# Swap by swap: a nanobody against the repressor DmeR

The target, the Ni(II)/Co(II)-sensing transcriptional repressor DmeR: MSHTTLQKKKLVARVSRLKGQMEAVERALEAERPCGEILQLLASVRGALTGLTGEVLDDHLREHVLNAVDDAARAEAVEEISEVLRTYIR

The starting nanobody: EVQLVESGGGLVQPGGSLTLSCAASGFTSGIAEGAWYRQAPGKKRELVAGVYAGDITSYMDSVKGRFTISRDNAKNSVYLQMNSLRAEDTAVYYCAAVPGDDLDEFYWGQGTLVTVSS

Modelled complex:
């Protein structure tokens, strides 16, 4: 099984979790559930998104920094990751 | 070490019932979310049912009214009650769970085969 194929399966599974969670949020809002429950669901959505983002960054690092074709490509990939990190965890 | 173990799969006739169980060892803060996925040959893995905070549940359209997901944190387990089974429900079923103390983690079991055939 190629690295790209295994990587896609892992990422799609994490996306599937997010889709199910958002359906649960929608149902909870439609049923007028207490705000505390909505916030707990949203906290879980944030956790799932953090996990997905982390996996994508890890894959990017391995594919485009570790396995870069030359030092110029590697430097460009590092700058891309740095920009994402500045946006995401400042 | 975290480990999810599914059980309860097997061969069943159309219209029959099965209960799938998923034991989550290593979850010290309980199960925050539980889910069952399935994958039929040649198809994508698809989310069948999920149970979330406040015991809010979600189901794919084709199983609504037939399947019931539940969670028992006293036993660190997730269950899928499958009733009125159809041939199209034949698949490998996978448990997935999220521990209460690490919401960005998402763990999988090895899968259990369900075959619905005359």
């Amino acid at each position: 099984m190629s690295h790209t194929t295994l990587q896609k399966k892992k990422l799609v599974a994490r996306v599937s979790r997010l889709k199910g969670q958002m359906e649960a949020v929608e149902r909870a809002l439609e049923a007028e559930r207490p705000c505390g429950e909505i916030l707990q669901l949203l906290a879980s959505v944030r956790g799932a998104l953090t996990g997905l983002t982390g996996e994508v960054l890890d894959d990017h690092l391995r594919e485009h920094v570790l396995n870069a074709v030359d030092d110029a490509a590697r430097a460009e990939a590092v700058e891309e990751i740095s920009e994402v990190l500045r946006t995401y965890i400042r | 070490e975290v480990q999810l173990v599914e059980s309860g799969g097997g061969l069943v006739q159309p219209g029959g019932s099965l209960t799938l169980s998923c034991a989550a060892s290593g979850f010290t803060s309980g199960i925050a979310e539980g889910a069952w996925y399935r994958q039929a040959p040649g198809k994508k893995r698809e989310l069948v049912a999920g149970v979330y905070a406040g015991d809010i549940t979600s189901y794919m359209d084709s199983v609504k009214g037939r399947f019931t997901i539940s969670r028992d944190n006293a036993k660190n387990s997730v269950y899928l009650q499958m009733n009125s089974l159809r041939a199209e429900d034949t698949a490998v079923y996978y448990c997935a769970a999220v521990p209460g103390d690490d919401l960005d983690e998402f763990y999988w079991g090895q899968g259990t085969l369900v075959t619905v055939s005359s």

The site is mostly helical. The target offers positive Arg14, Arg17 and Arg27, negative Glu23 and Glu37, polar Gln21, Gln40 and Ser44, and nonpolar surface around Gly20, Ala24 and Leu41. Numbering runs sequentially along each chain, without an antibody scheme.

Each candidate swaps binder residues in the baseline, the best design so far. All structures and binding effects here are computed by a predictive model rather than measured.

## 1. Positions 33, 52, 58 and 106

Q: What happens with glutamine in place of Glu33, leucine for Tyr52, arginine for Ser58 and glycine for Phe106?

A: Predicted affinity decreases sharply, and no reliable pose emerges. The swaps remove Glu33's salt bridge and Phe106's packing with target Arg17, plus the Tyr52 ring covering target Gly20 and Ala24. Any of these could matter.

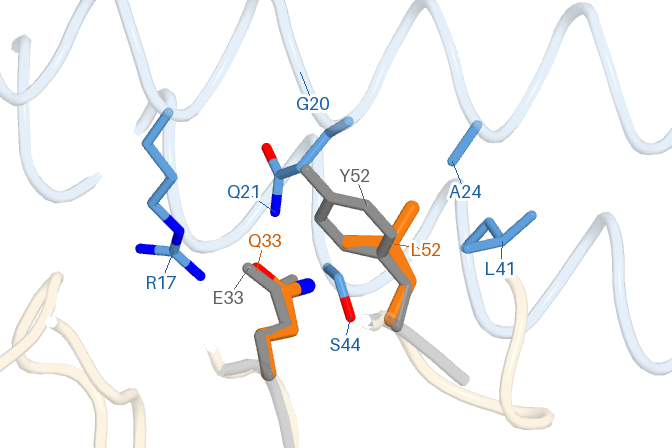
Leucine for Tyr52 and glutamine for Glu33 on the earlier pose, with old side chains gray, new ones orange and target residues, including Arg17 and Gln21, blue. In every panel, a dashed line is a polar contact in that particular model; the text counts only contacts that most of the models share.

## 2. Positions 33, 56, 98 and 106

Q: What about threonine in place of Glu33, lysine for Ile56, glutamate for Val98 and valine for Phe106?

A: The modelled interaction gets much weaker, leaving the pose uncertain. Glu33, Val98 and Phe106 all meet target Arg17 in the baseline. Ile56 rests against target Ala24 and Leu41, nonpolar neighbors that probably suit lysine poorly.

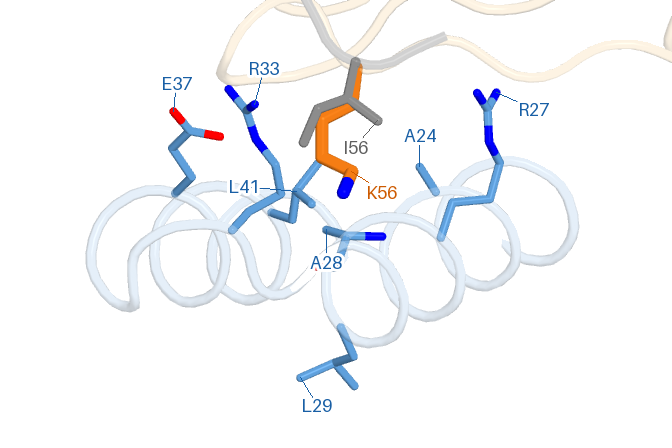
Lysine for Ile56 on the earlier pose, near target Ala24 and Leu41.

## 3. Positions 33, 52, 103 and 105

Q: How do glycine in place of Glu33, aspartate for Tyr52, phenylalanine for Leu103 and aspartate for Glu105 fare?

A: This candidate is predicted to bind far more weakly and cannot be placed reliably. Glycine cannot pair with target Arg17, and aspartate is unlikely to reproduce tyrosine's broad packing.

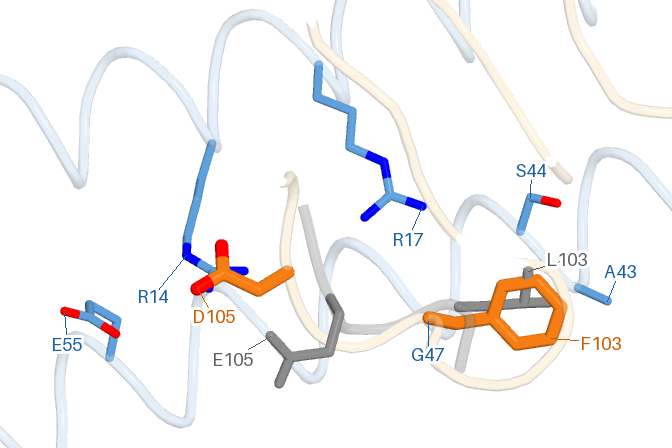
Phenylalanine for Leu103 and aspartate for Glu105 on the earlier pose, near target Arg14 and Arg17.

## 4. Positions 103 and 104

Q: What follows from isoleucine in place of Leu103 and phenylalanine for Asp104?

A: The predicted effect is negative. Phe104 keeps aspartate's contacts, but Ile103 loses the backbone hydrogen bond to target Arg17, and binder Tyr52 lets go of target Gly20. New packing elsewhere apparently fails to compensate.

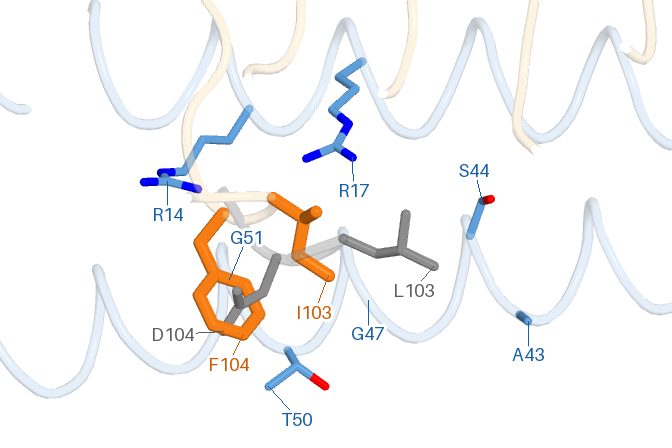
Phenylalanine for Asp104 and isoleucine for Leu103, near target Arg17, Gly47 and Thr50.

## 5. Positions 58 and 104

Q: And asparagine in place of Ser58, with glutamate for Asp104?

A: Predicted affinity increases, making this the baseline. Asn58 retains the hydrogen bond to target Glu23, while Glu104 keeps the backbone bond to target Arg14 and the packing against target Gly47 and Thr50. These unchanged contacts do not explain the gain.

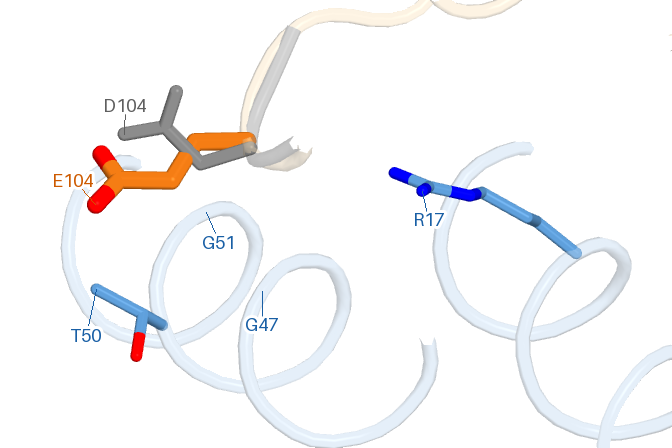
Glutamate for Asp104, near target Gly47 and Thr50.

## 6. Positions 33, 57, 103 and 106

Q: What comes of lysine in place of Glu33, glutamate for Thr57, glycine for Leu103 and proline for Phe106?

A: The set is computed to be highly unfavorable, with no dependable pose. Lysine puts a positive charge where an acid pairs with target Arg17, inviting repulsion. Glycine and proline may also reshape CDR3.

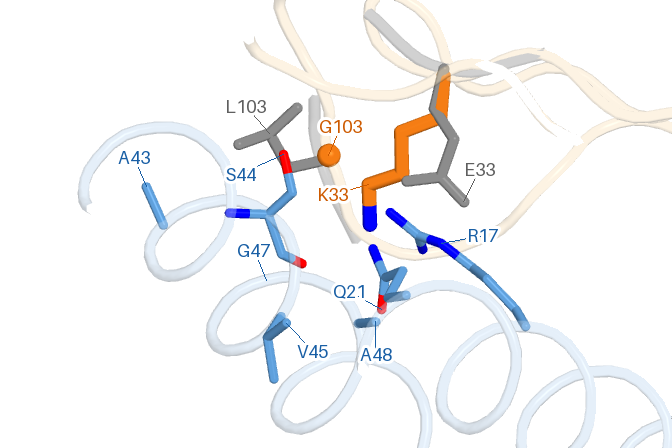
Lysine for Glu33 and glycine for Leu103 on the earlier pose, near target Arg17 and Gln21.

## 7. Positions 52, 54, 103 and 106

Q: What about histidine in place of Tyr52, lysine for Gly54, threonine for Leu103 and serine for Phe106?

A: The modelled interaction gets weaker, and the binder shifts. His52 retains target Leu41 but loses target Gly20, Gln21 and Ala24, suggesting its smaller ring covers less here. Lys54 only grazes target Gln40, and Thr103's backbone bonds to target Arg14 instead of Arg17.

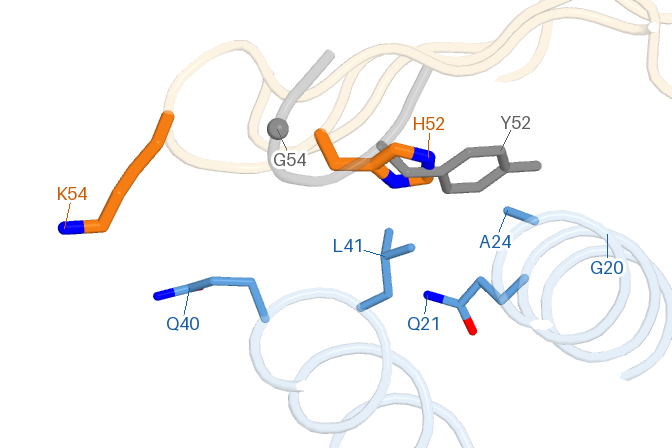
Histidine for Tyr52 and lysine for Gly54, near target Gln40 and Leu41.

## 8. Positions 52, 57, 58 and 106

Q: How do phenylalanine in place of Tyr52, glutamine for Thr57, tyrosine for Asn58 and methionine for Phe106 fare?

A: Predicted affinity decreases. Lacking a hydroxyl, Phe52 loses the hydrogen bond to target Gly20's backbone. Tyr58 trades a hydrogen bond to target Glu23 for packing, and Met106 misses target Ala13. The polar losses may outweigh the added packing.

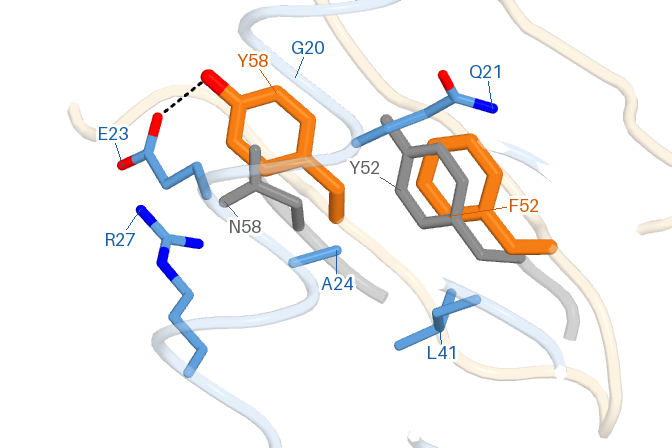
Phenylalanine for Tyr52 and tyrosine for Asn58, near target Gly20 and Glu23.

## 9. Position 54

Q: What does phenylalanine in place of Gly54 do?

A: The nanobody is predicted to bind more tightly, and the swap is kept. Glycine only brushes the target, whereas the ring lies against target Glu37 and Gln40. Even polar side chains have carbon stretches to pack against, which probably explains this single swap's benefit.

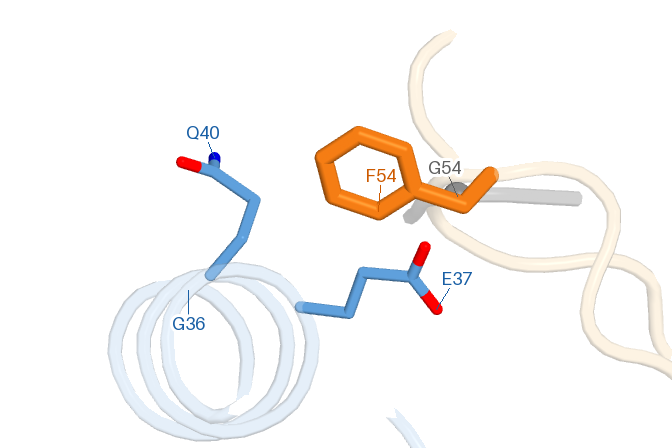
Phenylalanine for Gly54, near target Glu37 and Gln40.

## 10. Positions 52 and 54

Q: And valine in place of both Tyr52 and Phe54?

A: The predicted effect is strongly negative, and the pose is unresolved. Short, branched valines probably cannot span the target surface these rings cover, from Gly20 and Gln21 across to Glu37 and Gln40.

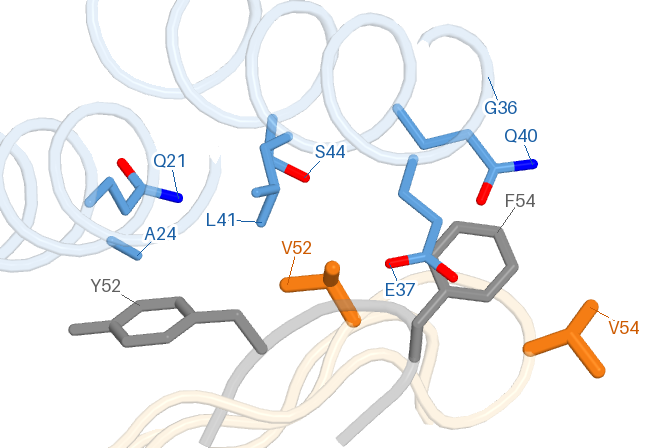
Valines for Tyr52 and Phe54, near target Gln21, Glu37 and Gln40.

## 11. Positions 98 and 104

Q: What happens with threonine in place of Val98 and aspartate for Glu104?

A: Predicted affinity is essentially unchanged, so the baseline stays. Thr98's hydroxyl adds a hydrogen bond to target Arg17, while the shorter Asp104 stops packing against target Gly47 and Thr50. Gain and loss may cancel.

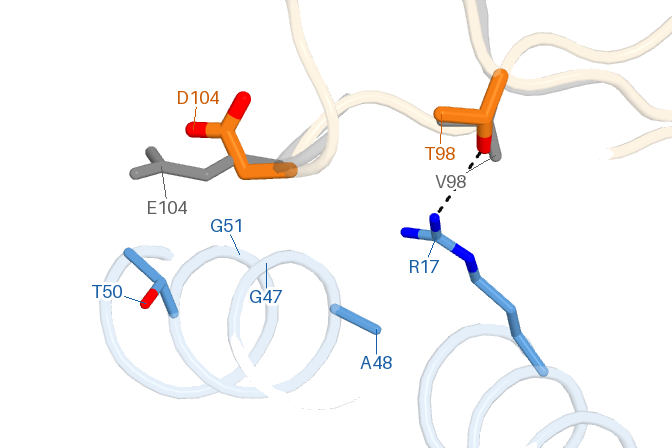
Aspartate for Glu104 and threonine for Val98, near target Arg17 and Thr50.

## 12. Positions 54 and 103

Q: What about lysine in place of Phe54 and serine for Leu103?

A: The pair is computed to be unfavorable, and the pose moves. Lys54 gives up the ring's packing against target Glu37 and Gln40, and Ser103 loses hold of target Arg17 and Ser44. A new salt bridge from binder Glu104 to target Arg17 seems insufficient.

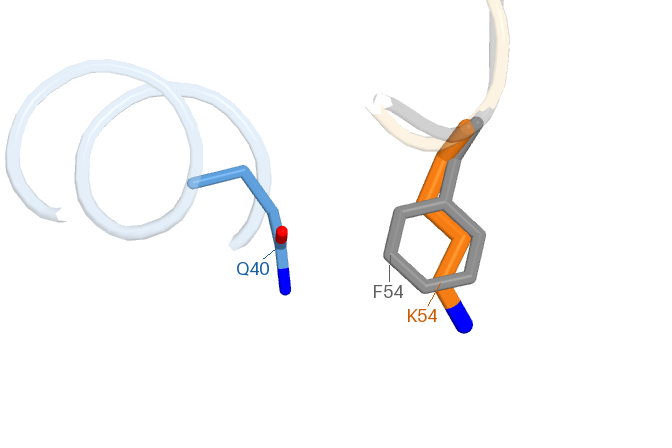
Lysine for Phe54 near target Gln40, with the old binder laid onto the new pose.

## 13. Positions 53, 56, 100 and 106

Q: What comes of glutamine in place of Ala53, tyrosine for Ile56, serine for Gly100 and arginine for Phe106?

A: The modelled interaction gets stronger, and all four swaps carry forward. Gln53 reaches target Gln40 and Ser44 with hydrogen bonds. Tyr56 spreads over target Ala24, Arg27, Ala28 and Leu41 and hydrogen-bonds to target Glu37. Arg106 bonds to target Ala13's backbone despite the like charge of nearby target Arg17, while Ser100 makes no lasting contact. Together the gains plausibly outweigh Tyr52's lost bond to target Gly20, though no swap is isolated.

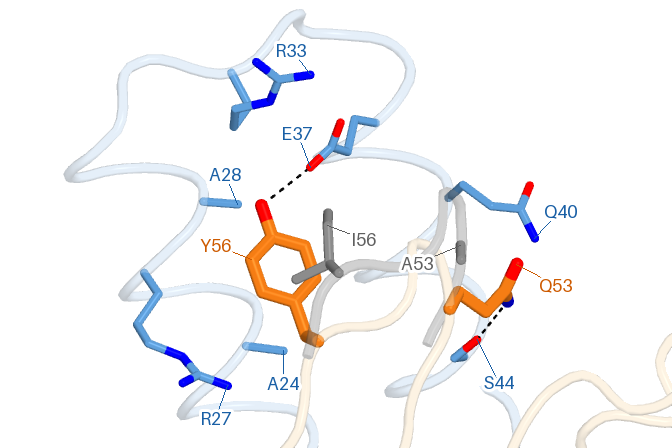
Tyrosine for Ile56 and glutamine for Ala53, near target Ala24, Glu37, Gln40 and Ser44.

## 14. Positions 102 and 105

Q: And asparagine in place of Asp102, with aspartate for Glu105?

A: The predicted effect is about neutral, and neither swap is kept. That fits two positions with no consistent target contact before or after.

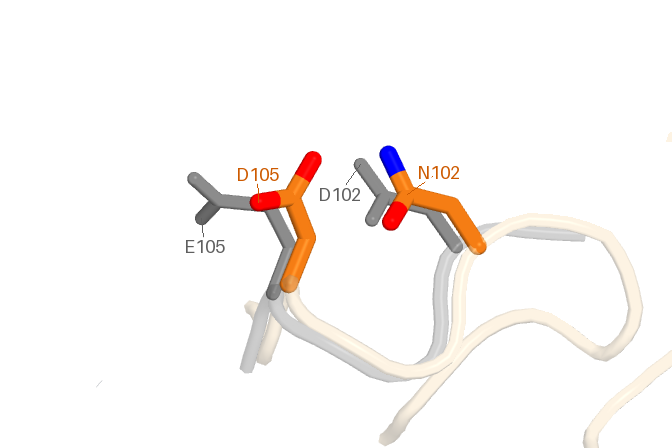
Asparagine for Asp102 and aspartate for Glu105, with no target residue close enough to draw.

## 15. Positions 33, 98, 102 and 105

Q: How do aspartate in place of Glu33, alanine for Val98, asparagine for Asp102 and aspartate for Glu105 fare?

A: Predicted affinity increases, giving a new baseline. Asp33 keeps the salt bridge to target Arg17 but loses target Gln21, and Ala98 hardly reaches that arginine. Asp105 now forms a salt bridge with target Arg14. Since the last two swaps are neutral by themselves, the smaller side chains at 33 and 98 may help this bridge form.

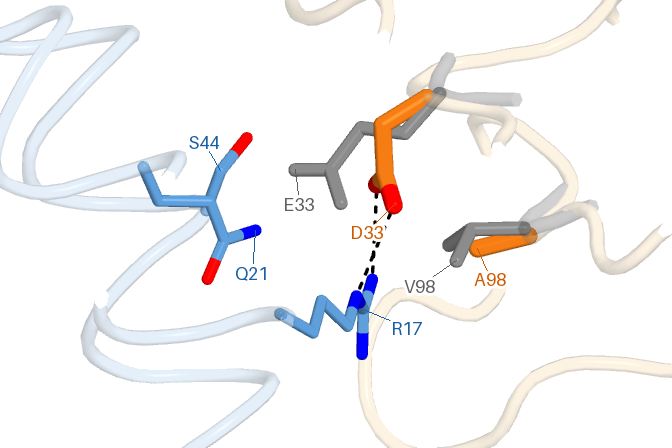
Aspartate for Glu33 and alanine for Val98, near target Arg17 and Gln21.

## 16. Positions 52, 56, 98 and 104

Q: What follows from phenylalanine in place of both Tyr52 and Tyr56, aspartate for Ala98 and glutamine for Glu104?

A: This candidate is predicted to bind much more weakly, without a trustworthy pose. Phe56 lacks the hydroxyl for bonding to target Glu37, and CDR3's charges are rearranged near the target's arginines. The blame cannot be apportioned.

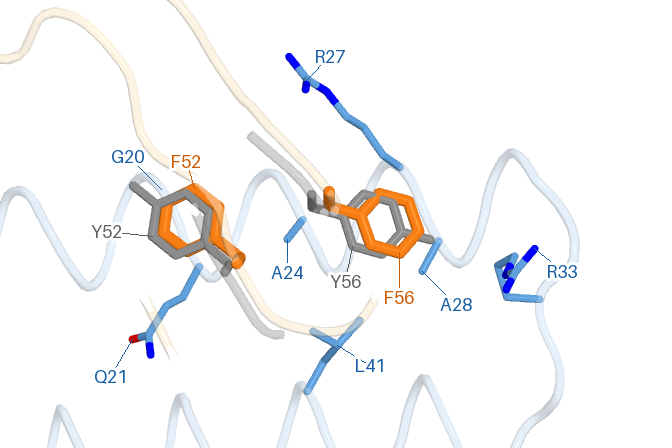
Phenylalanines for Tyr56 and Tyr52, near target Gln21, Ala24 and Arg27.

## 17. Positions 33, 54, 98 and 105

Q: What about asparagine in place of Asp33, arginine for Phe54, valine for Ala98 and glutamate for Asp105?

A: Predicted affinity falls steeply, and the binder's placement is uncertain. Two swaps merely restore earlier residues, so suspicion falls on neutral Asn33, which cannot form a salt bridge with target Arg17, and on losing the Phe54 ring.

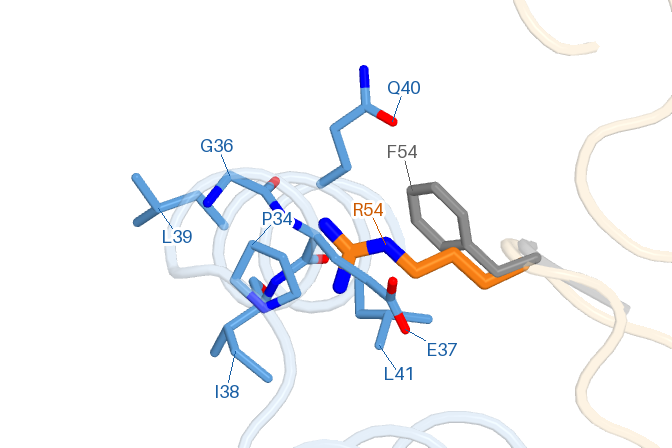
Arginine for Phe54 on the earlier pose, near target Glu37, Gln40 and Leu41.

## 18. Positions 52, 56, 57 and 103

Q: What happens with histidine in place of Tyr52, valine for Tyr56, and tyrosine for both Thr57 and Leu103?

A: The modelled interaction gets far weaker. Val56 keeps only target Ala24 from tyrosine's broad footprint, and binder Gln53 loses its bond to target Ser44. New hydrogen bonds from His52 to target Gly20 and from Tyr103 to target Gln40 apparently cannot compensate.

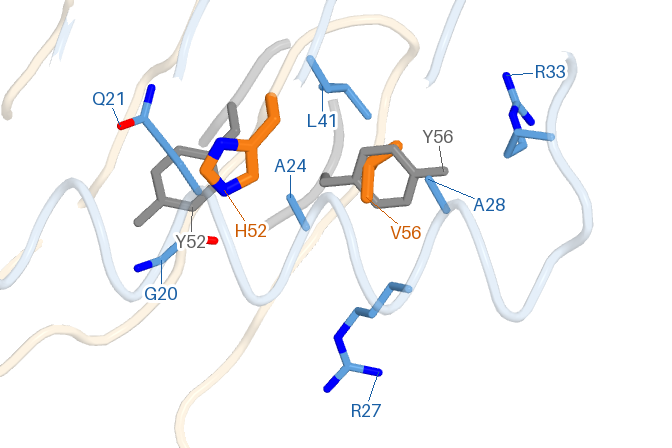
Valine for Tyr56 and histidine for Tyr52, near target Gly20, Ala24 and Leu41.

## What this target wants

The best design is candidate 15, which accumulates the swaps of candidates 5, 9, 13 and 15 and is predicted to bind far more tightly than the start, in a confidently modelled pose.

Its sequence: EVQLVESGGGLVQPGGSLTLSCAASGFTSGIADGAWYRQAPGKKRELVAGVYQFDYTNYMDSVKGRFTISRDNAKNSVYLQMNSLRAEDTAVYYCAAAPSDNLEDRYWGQGTLVTVSS

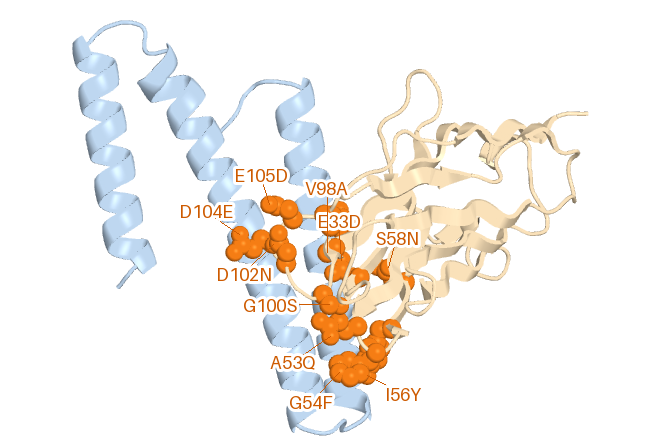
The final complex, with the target pale blue, the binder pale orange and side chains that differ from the start as orange spheres.

The predictions favor acids facing the target's arginines: binder Asp33 at target Arg17, and binder Asp105 at target Arg14. The backbones of binder Leu103 and Glu104 hold the same two arginines, while binder Tyr37, Arg106 and Trp108 gather around target Ala13.

In CDR2, they favor large aromatic side chains: Tyr52 over target Gly20 and Gln21, Phe54 against target Glu37, Gln40 and Leu41, and Tyr56 across target Ala24 and Ala28, with a hydrogen bond to target Glu37. Polar Gln53 adds a bond to target Ser44.

They disfavor removing the acid at binder position 33, putting small or charged residues at 52, 54 or 56, adding an acid at 98, and replacing Tyr52 or Leu103. Only phenylalanine at 54 is tested alone, so the other preferences are inferences from combined swaps.